Q: The target is a helix-turn-helix transcriptional regulator from Vibrio: MDQNLASTITESETAHFFGYSSSYFSKLFFRHFGRTFNAYVTHARIRQAKRLLAEQRQSKITHIAYCCGFNDVAYFSKVFKKKTGTTPAAYRQSY

The starting binder is a nanobody, numbered sequentially along its chain: DVQLVESGGGLVQPGGSLRLSCAASESIVSNQPAAWYRQGPGEQRELVAVILKGNIIVYADSVKGRFTISRDNAKNMVYLLMSNLRPEDTAVYYCNRGKDIPWGQGTQVTVSS

Predicted structure:
């Protein structure tokens, strides 16, 4: 895939694409999906990262972060640890 | 003028399955978001599933685990596979391919014995 499409996902751009204001889209999204837009996208990115860490055992962590839409590996590691309880490197070592 | 045509609806018993299709009359820029909405009797149209750029997929809690959104960019199609259908899923289903593309007529899904 085009490698950075996931990093361009913003709530305001998505809202505009569907014809909503950002504030209305935020409320609509939360009401129908039970999470904020940004929380949902982050969760999806971390799920993808878990899969890639298990599948691409020789890939650099920086490459995996990039594939999941992160432009900063330190930020990726922080978010990954917050969401999973462990660093990406430690997570991969357990598989 | 791009036109959307939803199809695949019908009458089905609880627990059944249907696959909805959304065809566009012209090519649409690939990899843009698409969504399925539904509108039950006397209700407002509500978001059901969204496929975002990069194929990130979001489902309403009421359908998570039962519905699957997908797309085929080569055929210019968006799909909604619905399984384990319930009476509360009864609605007219609409796809949306962006604010600049008019709504289609929708396709009726009726879940009843």
């Amino acid at each position: 895939m085009d490698q950075n499409l996931a990093s361009t996902i913003t709530e305001s751009e998505t809202a505009h694409f569907f014809g909503y204001s950002s504030s209305y889209f935020s409320k609509l999204f939360f009401r129908h999906f039970g999470r904020t837009f940004n929380a949902y996208v982050t969760h999806a990115r971390i799920r993808q990262a878990k899969r890639l860490l298990a599948e691409q055992r020789q890939s650099k962590i920086t490459h995996i972060a990039y594939c999941c839409g992160f432009n900063d590996v330190a930020y990726f590691s922080k978010v990954f640890k917050k969401k999973t309880g462990t660093t990406p490197a430690a997570y991969r070592q357990s598989y | 003028d791009v036109q959307l045509v939803e199809s695949g609806g019908g009458l089905v018993q609880p627990g059944g399955s249907l696959r909805l299709s959304c065809a566009a009359s012209e090519s649409i820029v690939s990899n843009q978001p698409a969504a399925w909405y539904r509108q039950g009797p006397g209700e407002q149209r509500e978001l059901v599933a969204v496929i975002l750029k990069g194929n990130i997929i979001v489902y309403a809690d009421s359908v998570k685990g039962r519905f699957t959104i997908s797309r085929d960019n080569a055929k210019n199609m968006v799909y909604l596979l619905m399984s384990n259908l319930r009476p509360e899923d009864t609605a007219v289903y609409y796809c949306n391919r962006g604010k600049d593309i008019p709504w289609g007529q929708g396709t009726q899904v009726t879940v009843s014995s």

A: Every structure and outcome here comes from computational prediction, not from measurement.

Q: Does binding survive K53R, in CDR2, intact?

A: Yes, it is predicted to stay intact. Lys53 rests against the target's Ile9, while arginine instead meets target Leu5, hydrogen-bonds to Thr8 and forms a salt bridge with Glu13. The new polar contacts bring no clear gain, so the starting design remains the running best.

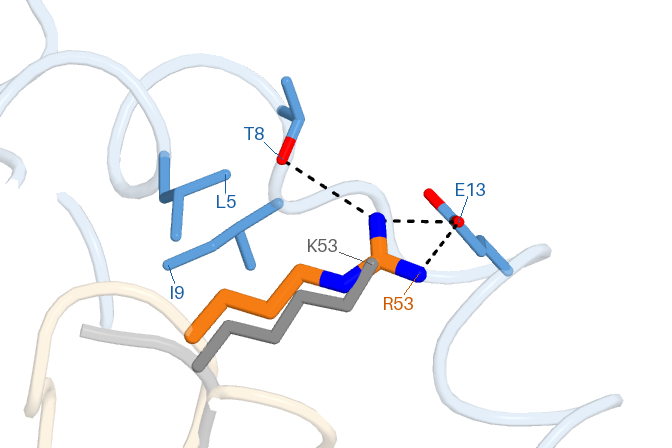
K53R, with the old side chain gray, the new one orange, and target Leu5, Thr8, Ile9 and Glu13 blue. In every panel, a dashed line is a polar contact in that particular model; a bond that most other predictions lack is treated as absent in the text.

Q: Does N96I, in CDR3, make this binder stickier to the target?

A: No, it is modelled as less sticky. Asn96 sits against the target's Phe18, and with isoleucine there is no reliable bound structure. A branched hydrophobic side chain may crowd this spot, even beside an aromatic ring.

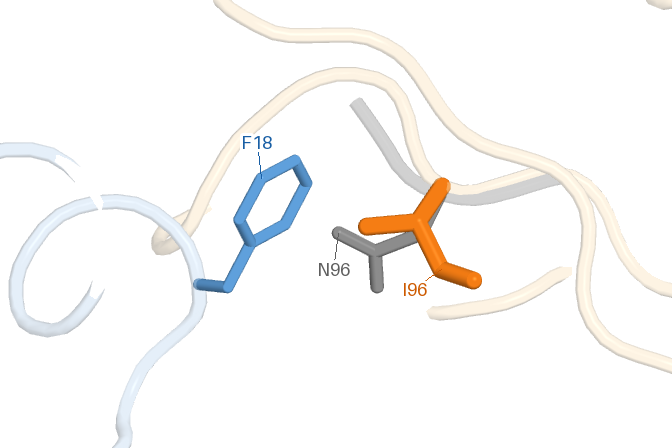
N96I laid onto the earlier design's pose, beside target Phe18.

Q: Is G54V/V58R/R97H, spanning CDR2 and CDR3, expected to increase affinity?

A: No; a decrease is expected, and the binder's placement becomes uncertain. Gly54 and Arg97 only graze the target, whereas Val58 nestles among its Phe29, Phe33 and Tyr40. Burying a charge there could be costly, but no single substitution can be blamed.

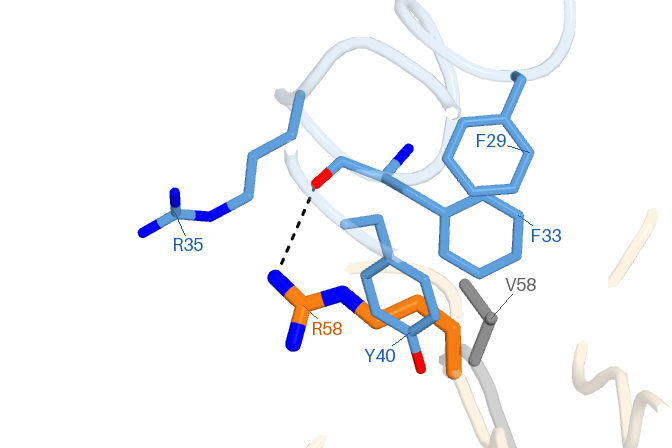
V58R with target Phe29, Phe33, Arg35 and Tyr40.

Q: Does binding survive I56L, in CDR2?

A: Yes, predicted binding is about the same. Ile56 lies against target Ile9 and Ala44, and leucine keeps both while adding Val41. Either aliphatic shape seems to suit this hydrophobic patch, and the running best keeps isoleucine.

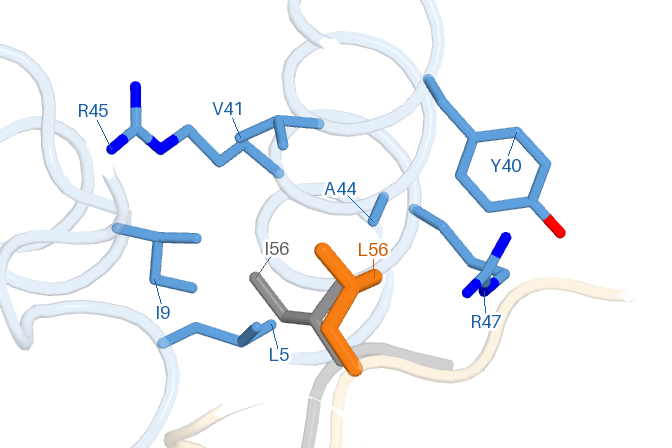
I56L among target residues including Ile9, Val41 and Ala44.

Q: Does G98V, in CDR3, make the binder stickier?

A: No, less sticky in the prediction, with no dependable pose. Gly98 lightly brushes target Phe17 and Phe18. There may be little room for a side chain, or the loop may need a backbone shape that glycine allows.

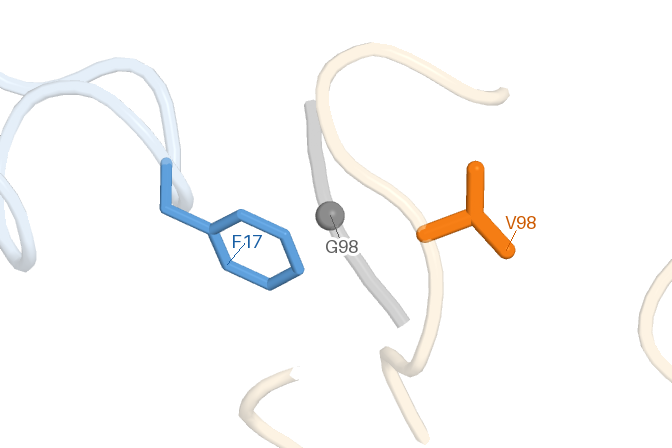
G98V laid onto the earlier design's pose, near target Phe17.

Q: Is G98N expected to increase affinity?

A: No; a decrease is expected. Glycine's light contact with the target's two rings again gives way to an uncertain pose. Since polar asparagine also loses, valine's hydrophobicity is unlikely to be the whole problem.

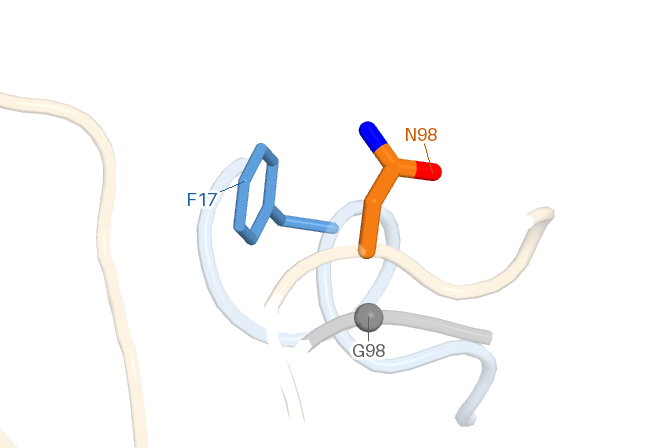
G98N near target Phe17.

Q: Does binding survive N96S, in CDR3, intact?

A: Yes, and it is predicted to improve, so N96S enters the running best. Serine touches target Phe18 just as asparagine does, so the contacts don't explain the gain. Together with the loss for isoleucine, it suggests that a small polar side chain fits best.

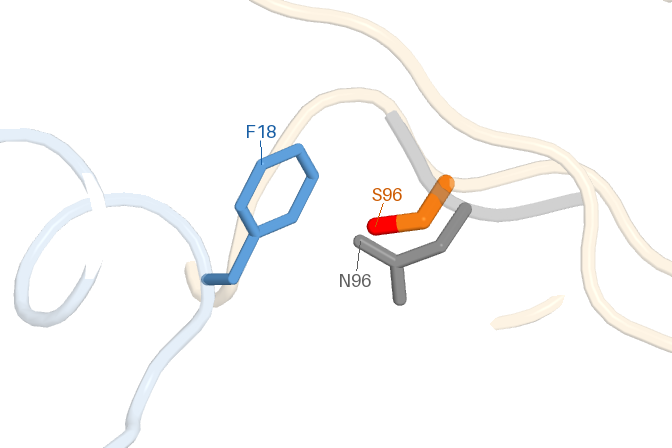
N96S beside target Phe18.

Q: Does V58F, in CDR2, make this new running best stickier?

A: No, it is computed to be less sticky. Phenylalanine keeps valine's contacts with target Phe29, Phe33 and Tyr40 and adds Phe37. Nearby, binder Ile57 gains a backbone hydrogen bond to target Tyr40, but binder Ile56 loses target Ile9. The large ring may displace the loop enough to outweigh its added contact.

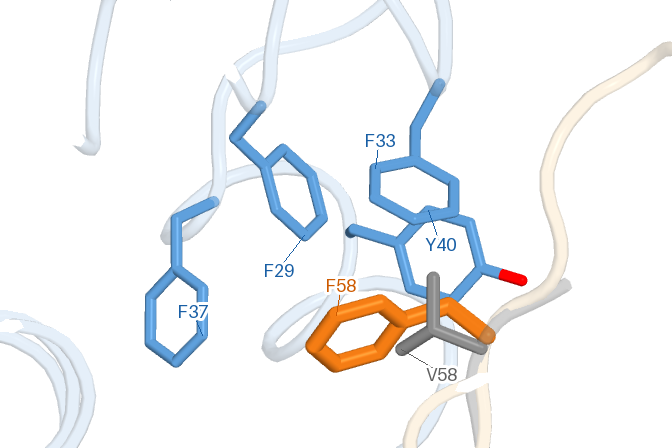
V58F with target Phe29, Phe33, Phe37 and Tyr40.

Q: With Ser96 in the binder, is K53R expected to increase affinity?

A: Yes, an increase is expected, and K53R is carried forward. Lysine leans on target Ile9, while arginine only skims Ala6, Thr8 and Ile9. Elsewhere, binder Leu52 gains target Ile9 and binder Asp61 gains target Phe33. The benefit may come from how the whole binder settles, which could explain why the same substitution is neutral in the starting design.

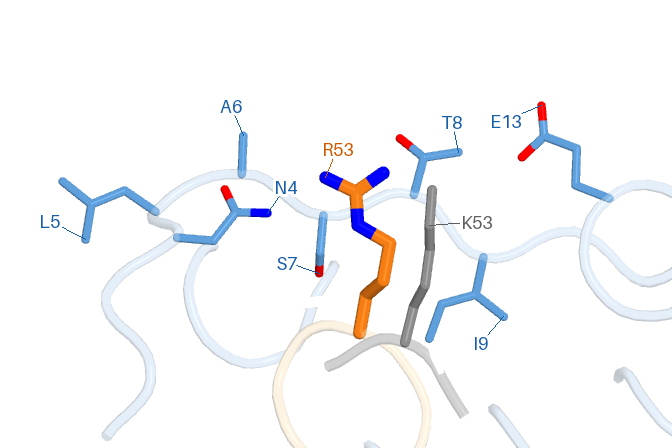
K53R near target residues including Ala6, Thr8 and Ile9.

Q: Does binding survive I56E intact?

A: No, it is predicted to weaken greatly, and no trustworthy pose emerges. Binder Ile56 now lies against target Ile9 and Arg45. Glutamate might seem a partner for that arginine, but the patch is largely hydrophobic. As leucine is tolerated, burying a charge is the likely cost.

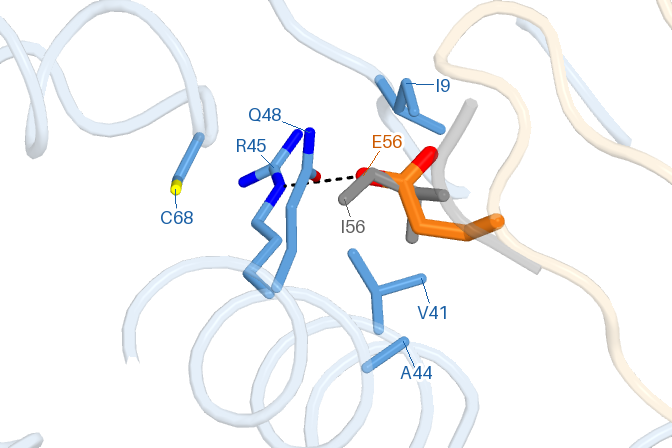
I56E with target residues including Ile9, Val41, Ala44 and Arg45.

Q: Does A34G/N55G/R97Q, with a substitution in each CDR, make the binder stickier?

A: No, the modelled variant is less sticky. Binder positions 34 and 97 still graze target Phe18 and Phe17, respectively, while position 55 loses its faint touch on target Gln48. Binder Asp61 also stops resting on target Phe33, and binder Lys99 on target Phe17. The added glycines may loosen the binder, though the individual effects cannot be separated.

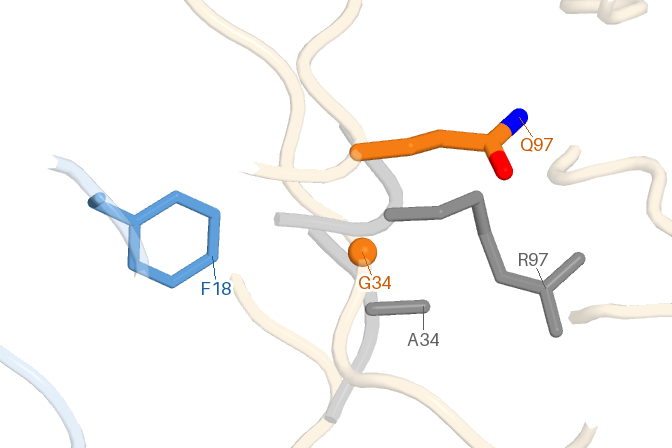
A34G and R97Q with target Phe18.

Q: Is G98A, in CDR3, expected to increase affinity?

A: No; a large decrease is expected. Glycine just reaches target Phe17 and Phe18, and with alanine the binder has no settled placement. Valine, asparagine and now a mere methyl group all lose, suggesting a need for glycine's tiny size or backbone freedom.

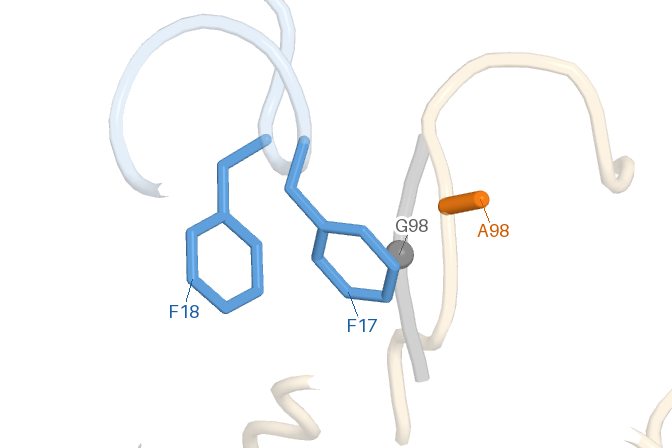
G98A beside target Phe17 and Phe18.

Q: Does binding survive Q32I, in CDR1?

A: No, predicted binding weakens sharply. Gln32 lies on target Phe17, and the variant yields no reliable complex. Isoleucine is ordinarily a reasonable partner for an aromatic ring, so the contacts leave this loss unexplained.

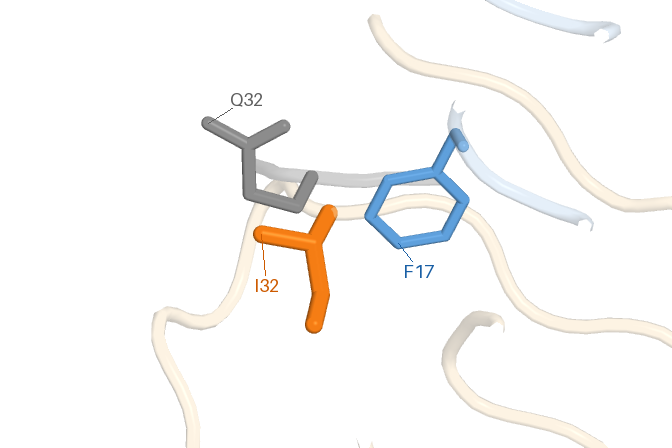
Q32I beside target Phe17.

Q: Does Q32I/L52H/V58L, across CDR1 and CDR2, make the binder stickier?

A: Yes, it is predicted to be far stickier, and all three substitutions join the running best. Ile32 keeps glutamine's contact with target Phe17. His52 retains target Ile9 and trades leucine's contact with Phe37 for a hydrogen bond to Thr14. Leu58 keeps target Phe29, Phe33 and Tyr40 and extends to Phe37 and Val41. Binder Arg53 also gains a hydrogen bond to the backbone of target Thr8, while binder Lys99 no longer presses against target Phe17, though their backbone hydrogen bond remains.

Histidine may supply a well-placed polar partner, and leucine may fill the aromatic pocket more comfortably than phenylalanine. Neither can be credited individually. Since Q32I alone is strongly unfavorable, either its effect depends on its companions or they outweigh it.

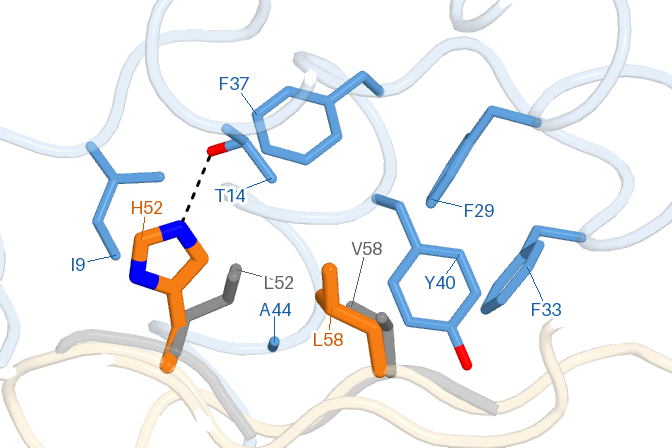
V58L and L52H with target residues including Ile9, Thr14, Phe29, Phe33, Phe37 and Tyr40.

Q: Is G54P, in CDR2, expected to increase affinity?

A: No; a steep decrease is expected, with the pose left in doubt. The backbone of Gly54 now hydrogen-bonds to target Gln48. Proline lacks an amide hydrogen and restricts backbone angles, so it may disrupt that bond or the turn presenting it.

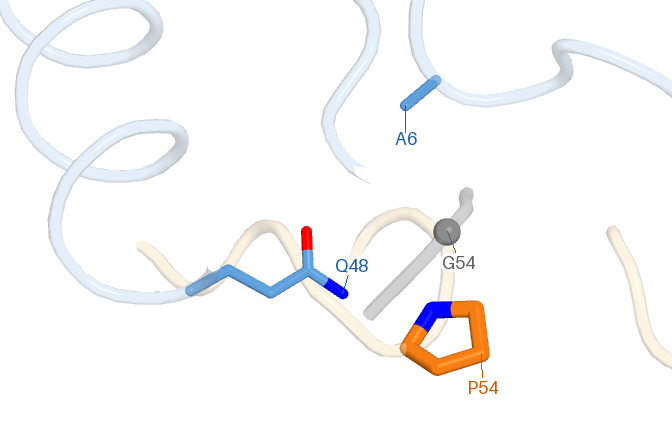
G54P laid onto the earlier design's pose, with target Ala6 and Gln48.

Q: Does binding survive H52F, in the same loop, intact?

A: No, it weakens greatly in the prediction, and the binder cannot be placed reliably. His52 touches target Ile9 and hydrogen-bonds to Thr14. Phenylalanine offers a ring but cannot make that bond. Leucine also lacks it in earlier designs that do dock, so extra bulk may contribute too.

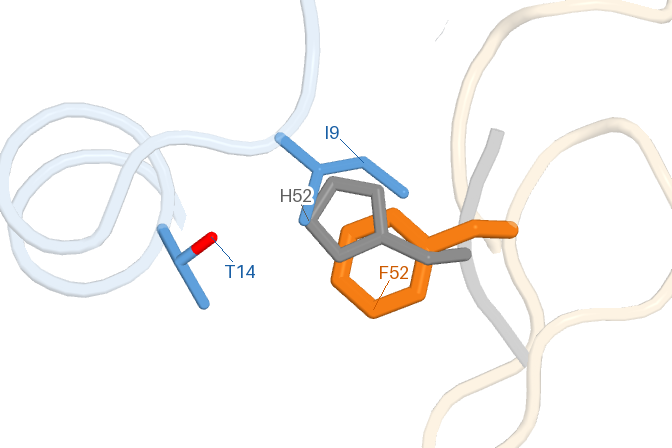
H52F with target Ile9 and Thr14.

Q: Does R53W, next door, make the binder stickier?

A: No, it is modelled as about equally sticky, so arginine stays. Arg53 now touches target Leu5, hydrogen-bonds to Thr8 and forms a salt bridge with Glu13. Tryptophan gives up the polar bonds and lies against target Leu5 and Ile9. Hydrophobic contact apparently compensates.

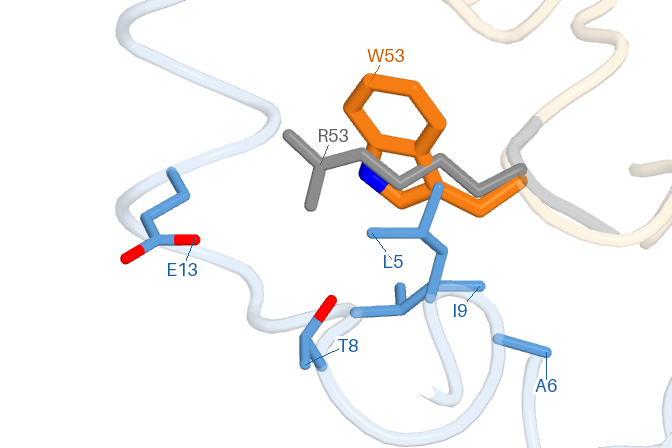
R53W with target Leu5, Ala6, Thr8, Ile9 and Glu13.

Q: Is A35F/V50W/K99I, involving all three CDRs, expected to increase affinity?

A: No; a large decrease is expected, without a credible bound structure. Binder Ala35 and Val50 both meet target Phe18, while binder Lys99 lies along target His16 and Gly19 and shares a backbone hydrogen bond with Phe17. Large rings may take the space Phe18 needs, but losing lysine could also matter.

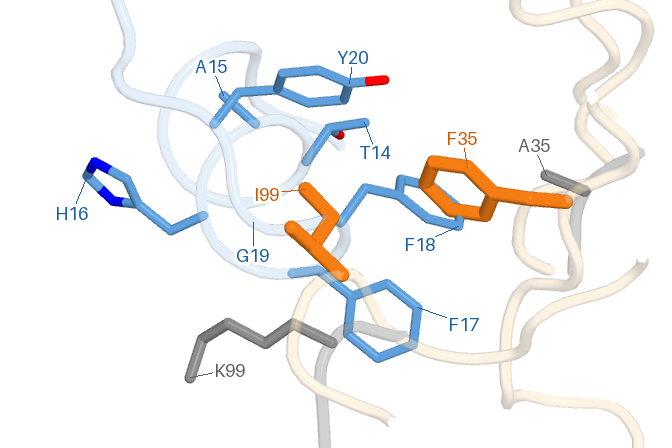
K99I and A35F laid onto the earlier design's pose, with target Thr14 through Tyr20.

Q: Which design is best overall?

A: The one carrying Q32I/L52H/K53R/V58L/N96S has a confidently modelled interface and is predicted to bind far better than the start: DVQLVESGGGLVQPGGSLRLSCAASESIVSNIPAAWYRQGPGEQRELVAVIHRGNIILYADSVKGRFTISRDNAKNMVYLLMSNLRPEDTAVYYCSRGKDIPWGQGTQVTVSS

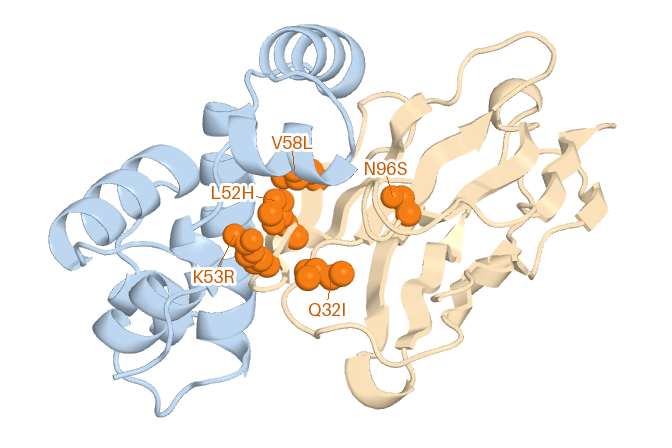
The whole final complex, with the target pale blue, the binder pale orange and side chains that differ from the start as orange spheres.

Q: What does this target want from a binder?

A: The predictions favor a close fit around its aromatic residues, using side chains of modest size. Target Phe17 and Phe18 are cradled by binder Ile32, Pro33, Ala35, Val50 and small, polar Ser96, with Gly98 alongside and Lys99 pairing backbones. The target's Phe29, Phe33, Phe37 and Tyr40 accommodate a medium aliphatic residue at binder position 58.

Elsewhere in CDR2, they favor hydrogen-bonding histidine at 52, glycine at 54 and isoleucine or leucine at 56, while 53 accepts arginine or tryptophan. Binder Ile32, His52 and Leu58 are best kept as a set.

They disfavor replacing the binder's Gly98, or giving it isoleucine at 96, glutamate at 56, proline at 54 or phenylalanine at 52 or 58. Added bulk around target Phe18 also looks risky, and extra contacts alone do not ensure better predicted binding.